Stepwise mutation of a minibinder against adenylate kinase

The target was adenylate kinase from Candidatus Uhrbacteria, or possibly one domain of it: MPKLIIGLVGQAGCGKGTAANFLKENYQAGYIRFSAILGDILESLAVTKTRENFIKISGAVRQEFGEDVLSYAVERVALNTPEDIVIVDGIRRPEDIVALEPLPQFKLVAIQVSPELRFERMKKRGEKAEESQMSWEQFQKEGQAPTEVTIPSVMSRAWKTIENEGTKEAFESTVREMMTELGF

The starting design was a minibinder of 69 residues: SEEELYEMMLRLRQSVDFADYLPEEVLEELKNDIKEFIKKIKKFKDSENYGKFLYQYYEIKMEFEEEVQ

A model of the two together, with the target as the first chain:
Amino acid sequence: MPKLIIGLVGQAGCGKGTAANFLKENYQAGYIRFSAILGDILESLAVTKTRENFIKISGAVRQEFGEDVLSYAVERVALNTPEDIVIVDGIRRPEDIVALEPLPQFKLVAIQVSPELRFERMKKRGEKAEESQMSWEQFQKEGQAPTEVTIPSVMSRAWKTIENEGTKEAFESTVREMMTELGF
Amino acid sequence: SEEELYEMMLRLRQSVDFADYLPEEVLEELKNDIKEFIKKIKKFKDSENYGKFLYQYYEIKMEFEEEVQ
């Protein structure tokens, strides 16, 4: 049974992968994803892991057993993990943490990148599609749309929000400080 | 059509969530579909939803790149 369960949440490009890798390498953390749970179900059924089959099984289990069903599956996997520290990745909706939030060892960590830096990262990745460039005003508008607020709403429930605005090394130092605060 | 573009967007968003569990051949297919998505979005530059589709393209692309690292 782990002493600490860290849930990671953040918008695309925030650095969840960097944080997860740092924790795996320096704290021997276990790693759990919601997508891995779905893959295990498909494997147990001897159903091929295709895009369509992942979509089908995700929809079916949520439709039949509730929008929060996968949170209970992740809780069970996390509590049976042999590592002292386990990372839960793939958190996107409040339903994803329903089973985890009551656990005293669960800590939801939000990773924040300023909207300006996210916009700049988005622009760099769209260089080959320059005719498709988005204005700053449109970026702000679309990021506030009702369909785009689930991750920010989960982030607002975090135990701690950490910033990823500088170098990789600076961000890793921030993660280390957080772990010291948690007693590791 | 715009309806077809929206359906394509939804499938891509869902597919990226599973990217680290897909075979390499299927990952290459997904990567190509993301490239096709931006090409199709360009056909709807006058749509009131153009900004929404473009935002989703960048979100999908950024997440895909994170998932297959």

All structures and effects described here were computed, and none rests on a binding measurement.

The site was rich in arginine. The binder's first helix and the following loop lay against target Arg33, Ser35, Leu38, Phe54 and Ile55, while its second helix faced target Arg51. Its third helix ran past target Arg118, Met122, Arg125, Met134 and Glu148, reaching Ala12, Gly13 and Arg92. Each step mutated the binder and was compared with the current lead, initially the starting design.

Step 1 changed Pro23 to Trp and Gly51 to Leu, and predicted binding was weaker. Binder Pro23, in the loop, had only grazed target Lys49, and binder Gly51, in the third helix, had sat at the edge of target Met134, Gln138 and Glu142. The variant had no reliable pose. Added bulk or altered backbone preferences may have been responsible, and neither mutation was kept.

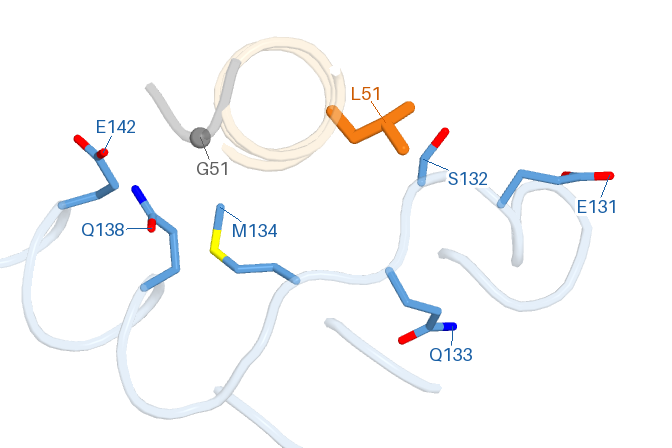
Gly51 to Leu near target Met134, Gln138 and Glu142, with the variant laid onto the earlier pose, the old side chain gray, the new one orange and target residues blue. Here and below, any dashes link polar atoms that lie close in one sampled model; the text goes by what most predictions agree on, which may be fewer bonds.

In step 2, Phe18 to Ile with Glu29 to Gln scored below the current lead. Binder Phe18 had rested against a hydrophobic patch of target Leu38, Phe54 and Ile55, and binder Glu29 had formed a salt bridge with target Arg51. The variant could not be placed with confidence, so losing the ring or the charge remained only a possible explanation.

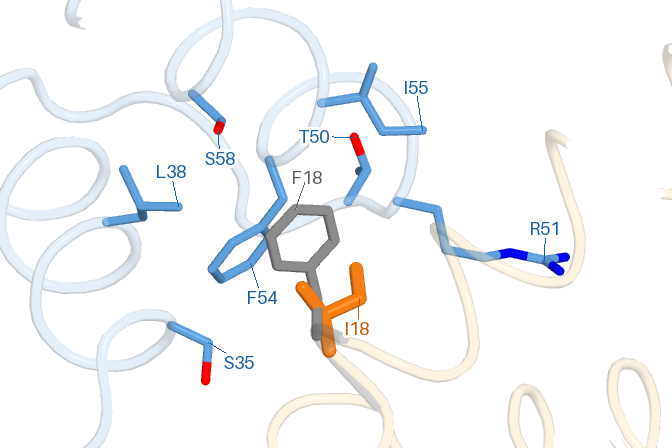
Phe18 to Ile beside target Leu38, Phe54 and Ile55.

Step 3, Leu54 to Met and Lys61 to Trp in the third helix, left predicted binding about the same. Met54 made only glancing contact with target Ser132 and Met134, where leucine had packed. Trp61 lay against target Arg125, which lysine had scarcely reached. The gain and loss may have offset each other, and the starting design remained the current lead.

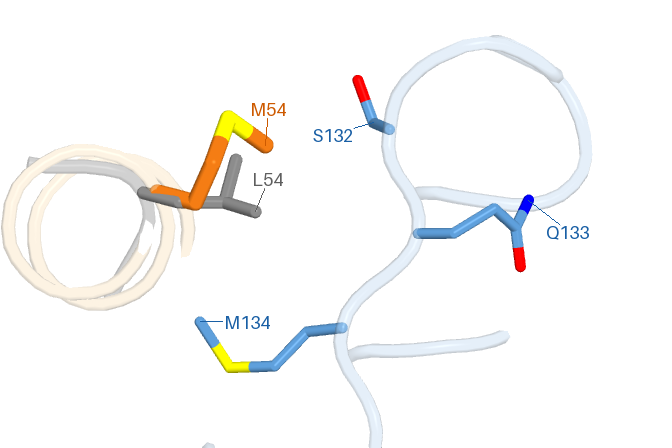
Leu54 to Met beside target Ser132, Gln133 and Met134.

Glu29 to Asp and Tyr58 to Gln, in step 4, scored about level with the current lead. The shorter Asp29 lost the salt bridge to target Arg51. Gln58 kept the tyrosine's contact with target Met122, left Gly126 and hydrogen-bonded to the backbone of Ser132. Neither that bridge nor the ring appeared indispensable in this combination, but the pair was not adopted.

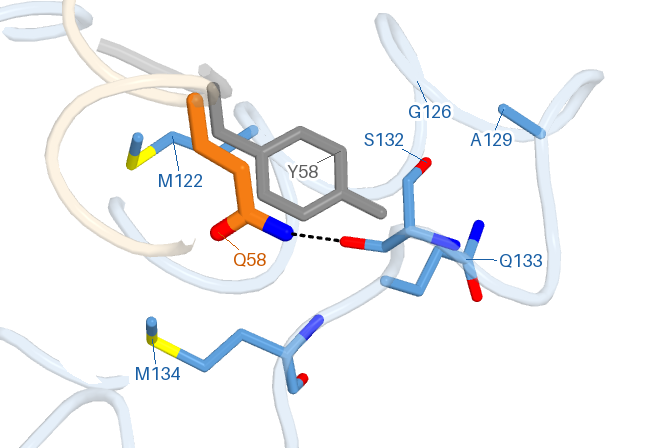
Tyr58 to Gln among target Met122, Gly126 and Ser132.

Step 5 paired Leu30 to His with Tyr58 to Phe and was disfavored by the calculation. Binder Leu30, in the second helix, had lightly touched target Arg51, while binder Tyr58 had packed against target Met122 and Gly126. No dependable pose emerged, so contacts could not explain the result. Both mutations were dropped.

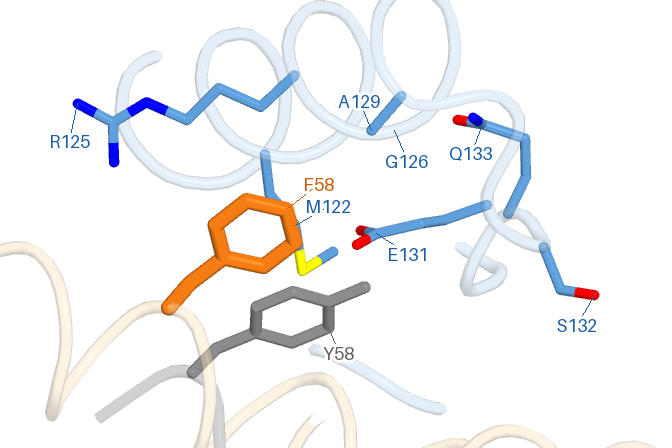
Tyr58 to Phe near target Met122, Arg125 and Gly126.

With Arg11 to Phe and Val26 to Glu, step 6 scored far above the current lead. Binder Arg11, in the first helix, had placed a positive charge close to target Arg51, whereas Phe11 packed against Arg51 and Ile55. In the second helix, Val26 had simply leaned on Arg51. Glu26 formed a salt bridge with it, hydrogen-bonded to its backbone and touched target Thr50. Replacing repulsion with packing and an opposite charge plausibly explained the gain, although the mutations' shares were not separated. This variant became the current lead.

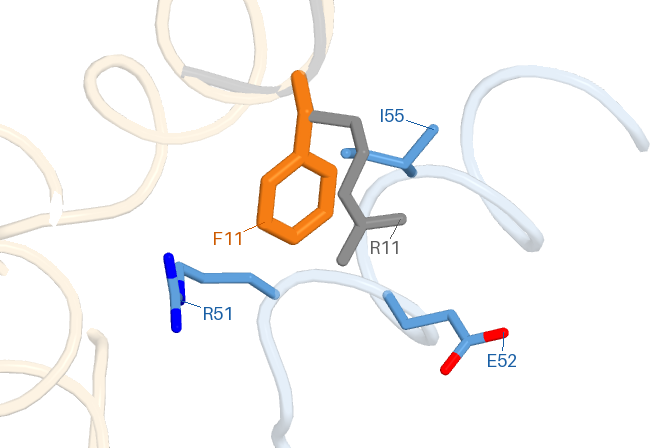
Arg11 to Phe beside target Arg51, Glu52 and Ile55.

Step 7 introduced Asp17 to Glu, Tyr58 to Leu and Lys61 to Arg, and the design was predicted to bind more tightly. Binder Asp17 had paired with target Arg92, and the longer Glu17 packed along that residue and bridged to Arg93. Leu58 gave up the tyrosine's contacts with target Gly126 and Ser132 and settled against Met122 and Met134, suitable partners for an aliphatic side chain. Arg61 retained contact with target Arg125 and added a hydrogen bond to the backbone of Met122. All three mutations were carried forward.

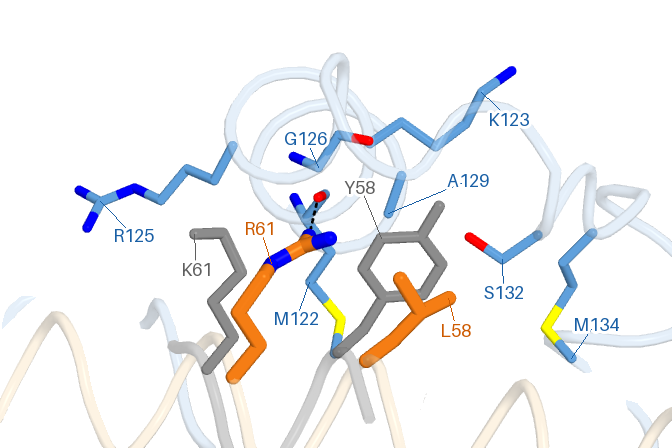
Tyr58 to Leu and Lys61 to Arg near target Met122, Arg125 and Met134.

In step 8, Ile38 to Asn and the reversal of Arg61 to Lys made little predicted difference. Binder Ile38, in the second helix, had no stable target contact, and Asn38 merely brushed target Glu127. Lys61 stayed against target Arg125 but lost the hydrogen bond to Met122, suggesting that this bond had contributed little to the preceding gain. The current lead was retained.

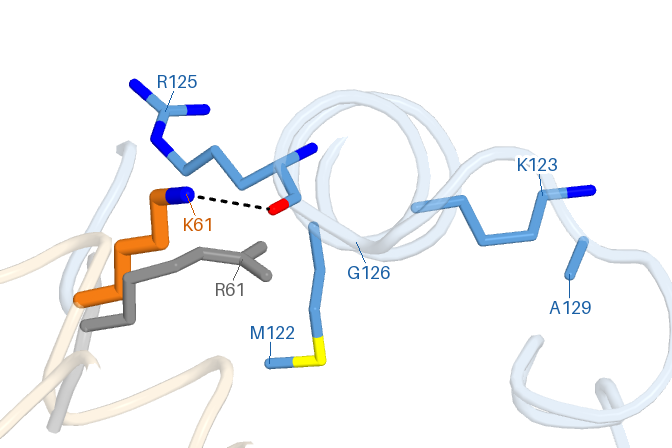
Arg61 to Lys near target Met122 and Arg125.

Step 9 changed Ser15 to Glu and Glu59 to Pro, and predicted binding was far weaker. The pose shifted, and binder residue 15 left target Arg51 to form a salt bridge with Arg33 and a hydrogen bond with Ser35. Pro59 still touched target Met122 but lacked the glutamate's bridge to Arg118. Proline has no backbone amide hydrogen and may have distorted the third helix, outweighing any relief from removing an acid near target Glu148. The variant was discarded.

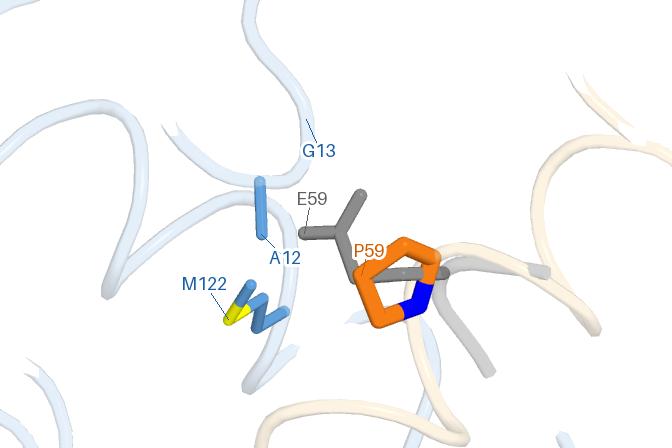
Glu59 to Pro near target Ala12, Gly13 and Met122, with the old binder laid onto the new pose.

Ser15 to Phe, Gly51 to Gln and Leu54 to His, in step 10, scored far below the current lead. Each new residue gained packing: Phe15 reached target Ile55 as well as Arg51, Gln51 met target Met134 and Gln138, and His54 met target Gln133 and Met134. However, binder Phe11 lost its contacts with target Arg51 and Glu52. The new ring at position 15 may have competed for the same surface. None of the mutations was kept.

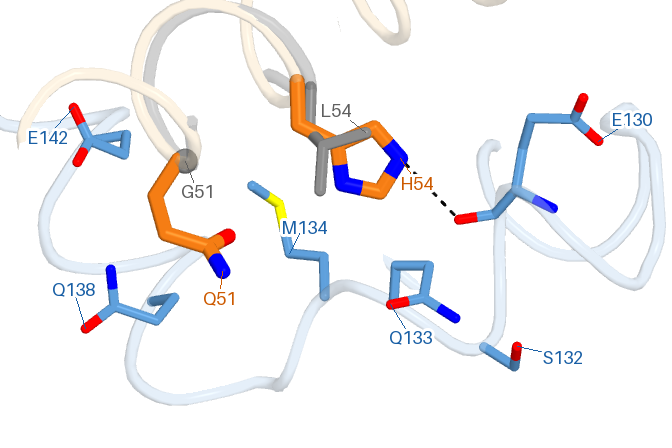
Leu54 to His and Gly51 to Gln near target Gln133, Met134 and Gln138.

Step 11, Tyr21 to Glu with Glu66 to Asp, was favored by the calculation. Binder Tyr21, in the first helix, had packed against target Arg33. Glu21 formed a salt bridge there instead, losing contact with target Gly39 but staying against Ser35, Ala36 and Phe54. In the third helix, Asp66 kept the backbone hydrogen bond to target Gly13, lost the one to Gly15 and gained a bridge to Arg125. Better pairing of acids with arginines was the likely benefit, and the variant became the current lead.

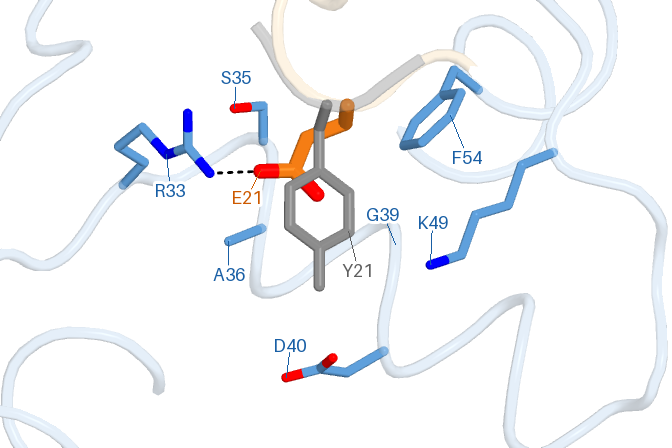
Tyr21 to Glu among target Arg33, Ser35, Ala36 and Phe54.

After Phe11 to Ile and Glu21 to His in step 12, the design was predicted to bind more weakly. Ile11 only skimmed target Ile55, whereas the ring had covered Arg51, Glu52 and Ile55. His21 preserved the glutamate's packing and hydrogen-bonded to target Ser35, but the salt bridge to Arg33 was gone. Either loss could have mattered, and the current lead stood.

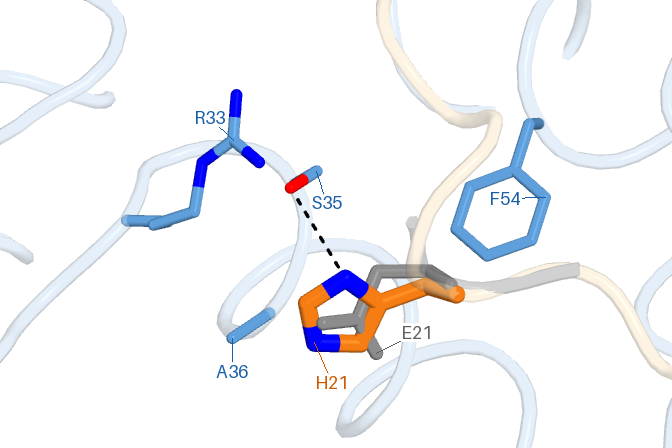
Glu21 to His beside target Arg33, Ser35 and Phe54.

Step 13 combined Leu12 to Trp, Arg13 to Asn and Phe18 to Leu, and was strongly disfavored by the calculation. Trp12, like the leucine, hardly touched target Arg51. Asn13 lost the salt bridge to target Glu148. Leu18 reached only target Phe54, where phenylalanine had also contacted Ser35, Leu38 and Ile55. The first helix appeared to have lost both electrostatic and hydrophobic support, and the variant was set aside.

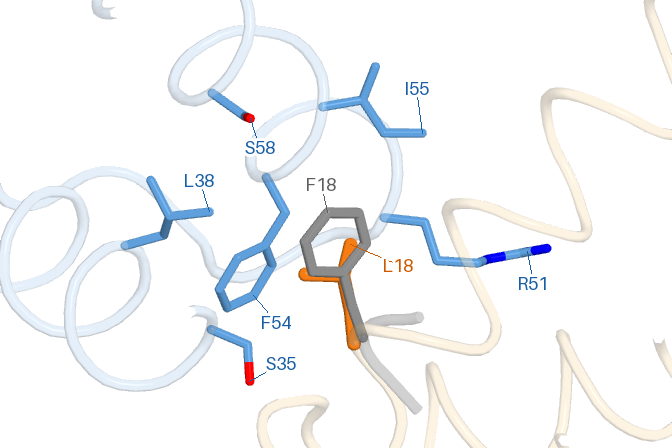
Phe18 to Leu beside target Leu38, Phe54 and Ile55.

For step 14, Ser15 to Phe with Met62 to Tyr, predicted binding was weaker. Tyr62 touched the same target residues as methionine, namely Ala12, Gly13, Arg121, Met122 and Arg125. Phe15 again packed against target Arg51 and Ile55, while binder Phe11 lost its packing there and on Glu52. This recurrence supported competition between the rings, although a cost from Tyr62 was not excluded. Neither mutation was retained.

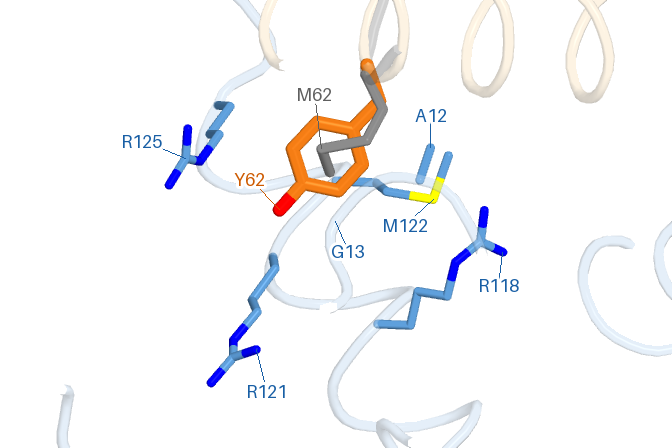
Met62 to Tyr among target Ala12, Gly13, Arg121, Met122 and Arg125.

Step 15 made Ser15 to Tyr, Pro23 to Glu and Leu58 to Ser, and scored far below the current lead. Tyr15 added a hydrogen bond to the backbone of target Arg51, but binder Phe11, Phe18 and Leu22 each lost some nearby packing. Glu23 lost the proline's contact with target Lys49, and the small Ser58 kept target Met122 but not Met134. Crowding at position 15 and thinner packing elsewhere may both have contributed, and the mutations were dropped.

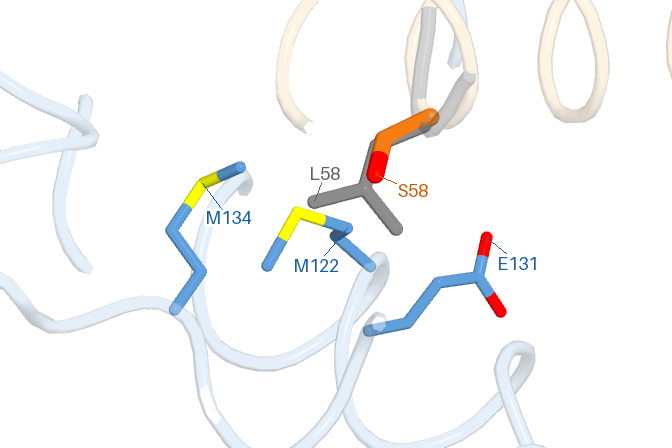
Leu58 to Ser near target Met122 and Met134.

In step 16, Phe11 to Leu and Arg13 to Gln gave a design predicted to bind more weakly. Leu11, like isoleucine before it, made only marginal contact with target Ile55, and the neutral Gln13 lost the bridge to target Glu148. Both losses were plausible causes, and the current lead was unchanged.

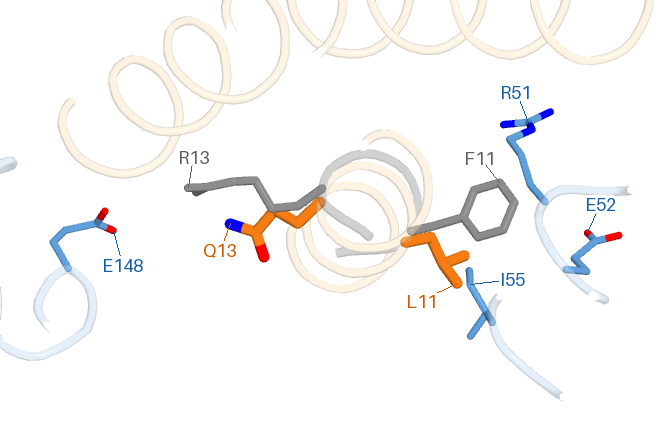
Phe11 to Leu and Arg13 to Gln near target Arg51, Glu52, Ile55 and Glu148.

The best design overall came from step 11 and carried Phe11, Glu17, Glu21, Glu26, Leu58, Arg61 and Asp66. It scored far above the start and had a confidently predicted interface: SEEELYEMMLFLRQSVEFADELPEEELEELKNDIKEFIKKIKKFKDSENYGKFLYQYLEIRMEFEDEVQ

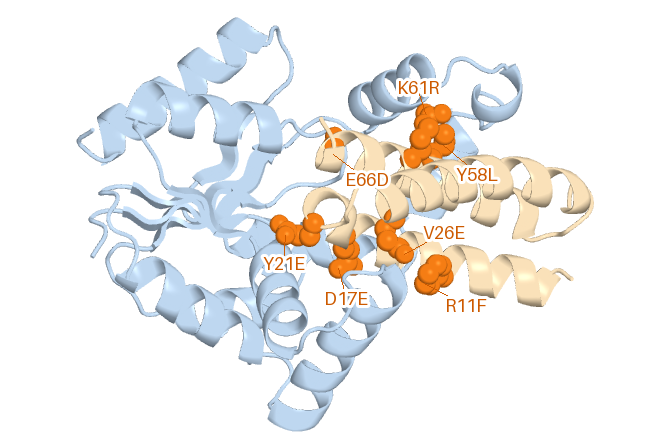
The final complex, with the target pale blue, the binder pale orange and side chains that differ from the start shown as orange spheres.

The predictions favored a binder that met this target's arginines with acids: Glu26 at target Arg51, Glu21 at Arg33, Glu17 at Arg92 and Arg93, Glu59 at Arg118 and Asp66 at Arg125. Binder Arg13 supplied the opposite charge for target Glu148. Hydrophobic packing came from binder Phe11 over target Arg51 and Ile55, Phe18 against Leu38, Phe54 and Ile55, and Leu58 between Met122 and Met134. Binder position 61 appeared tolerant, accepting lysine or arginine.

The calculation disfavored variants with aliphatic replacements for either phenylalanine, a neutral residue at position 13, an aromatic ring in place of the small Ser15, or proline at position 59. It also suggested keeping positive charge away from target Arg51. Because mutations were always made together, these preferences were inferences, best supported where the same loss of contact recurred.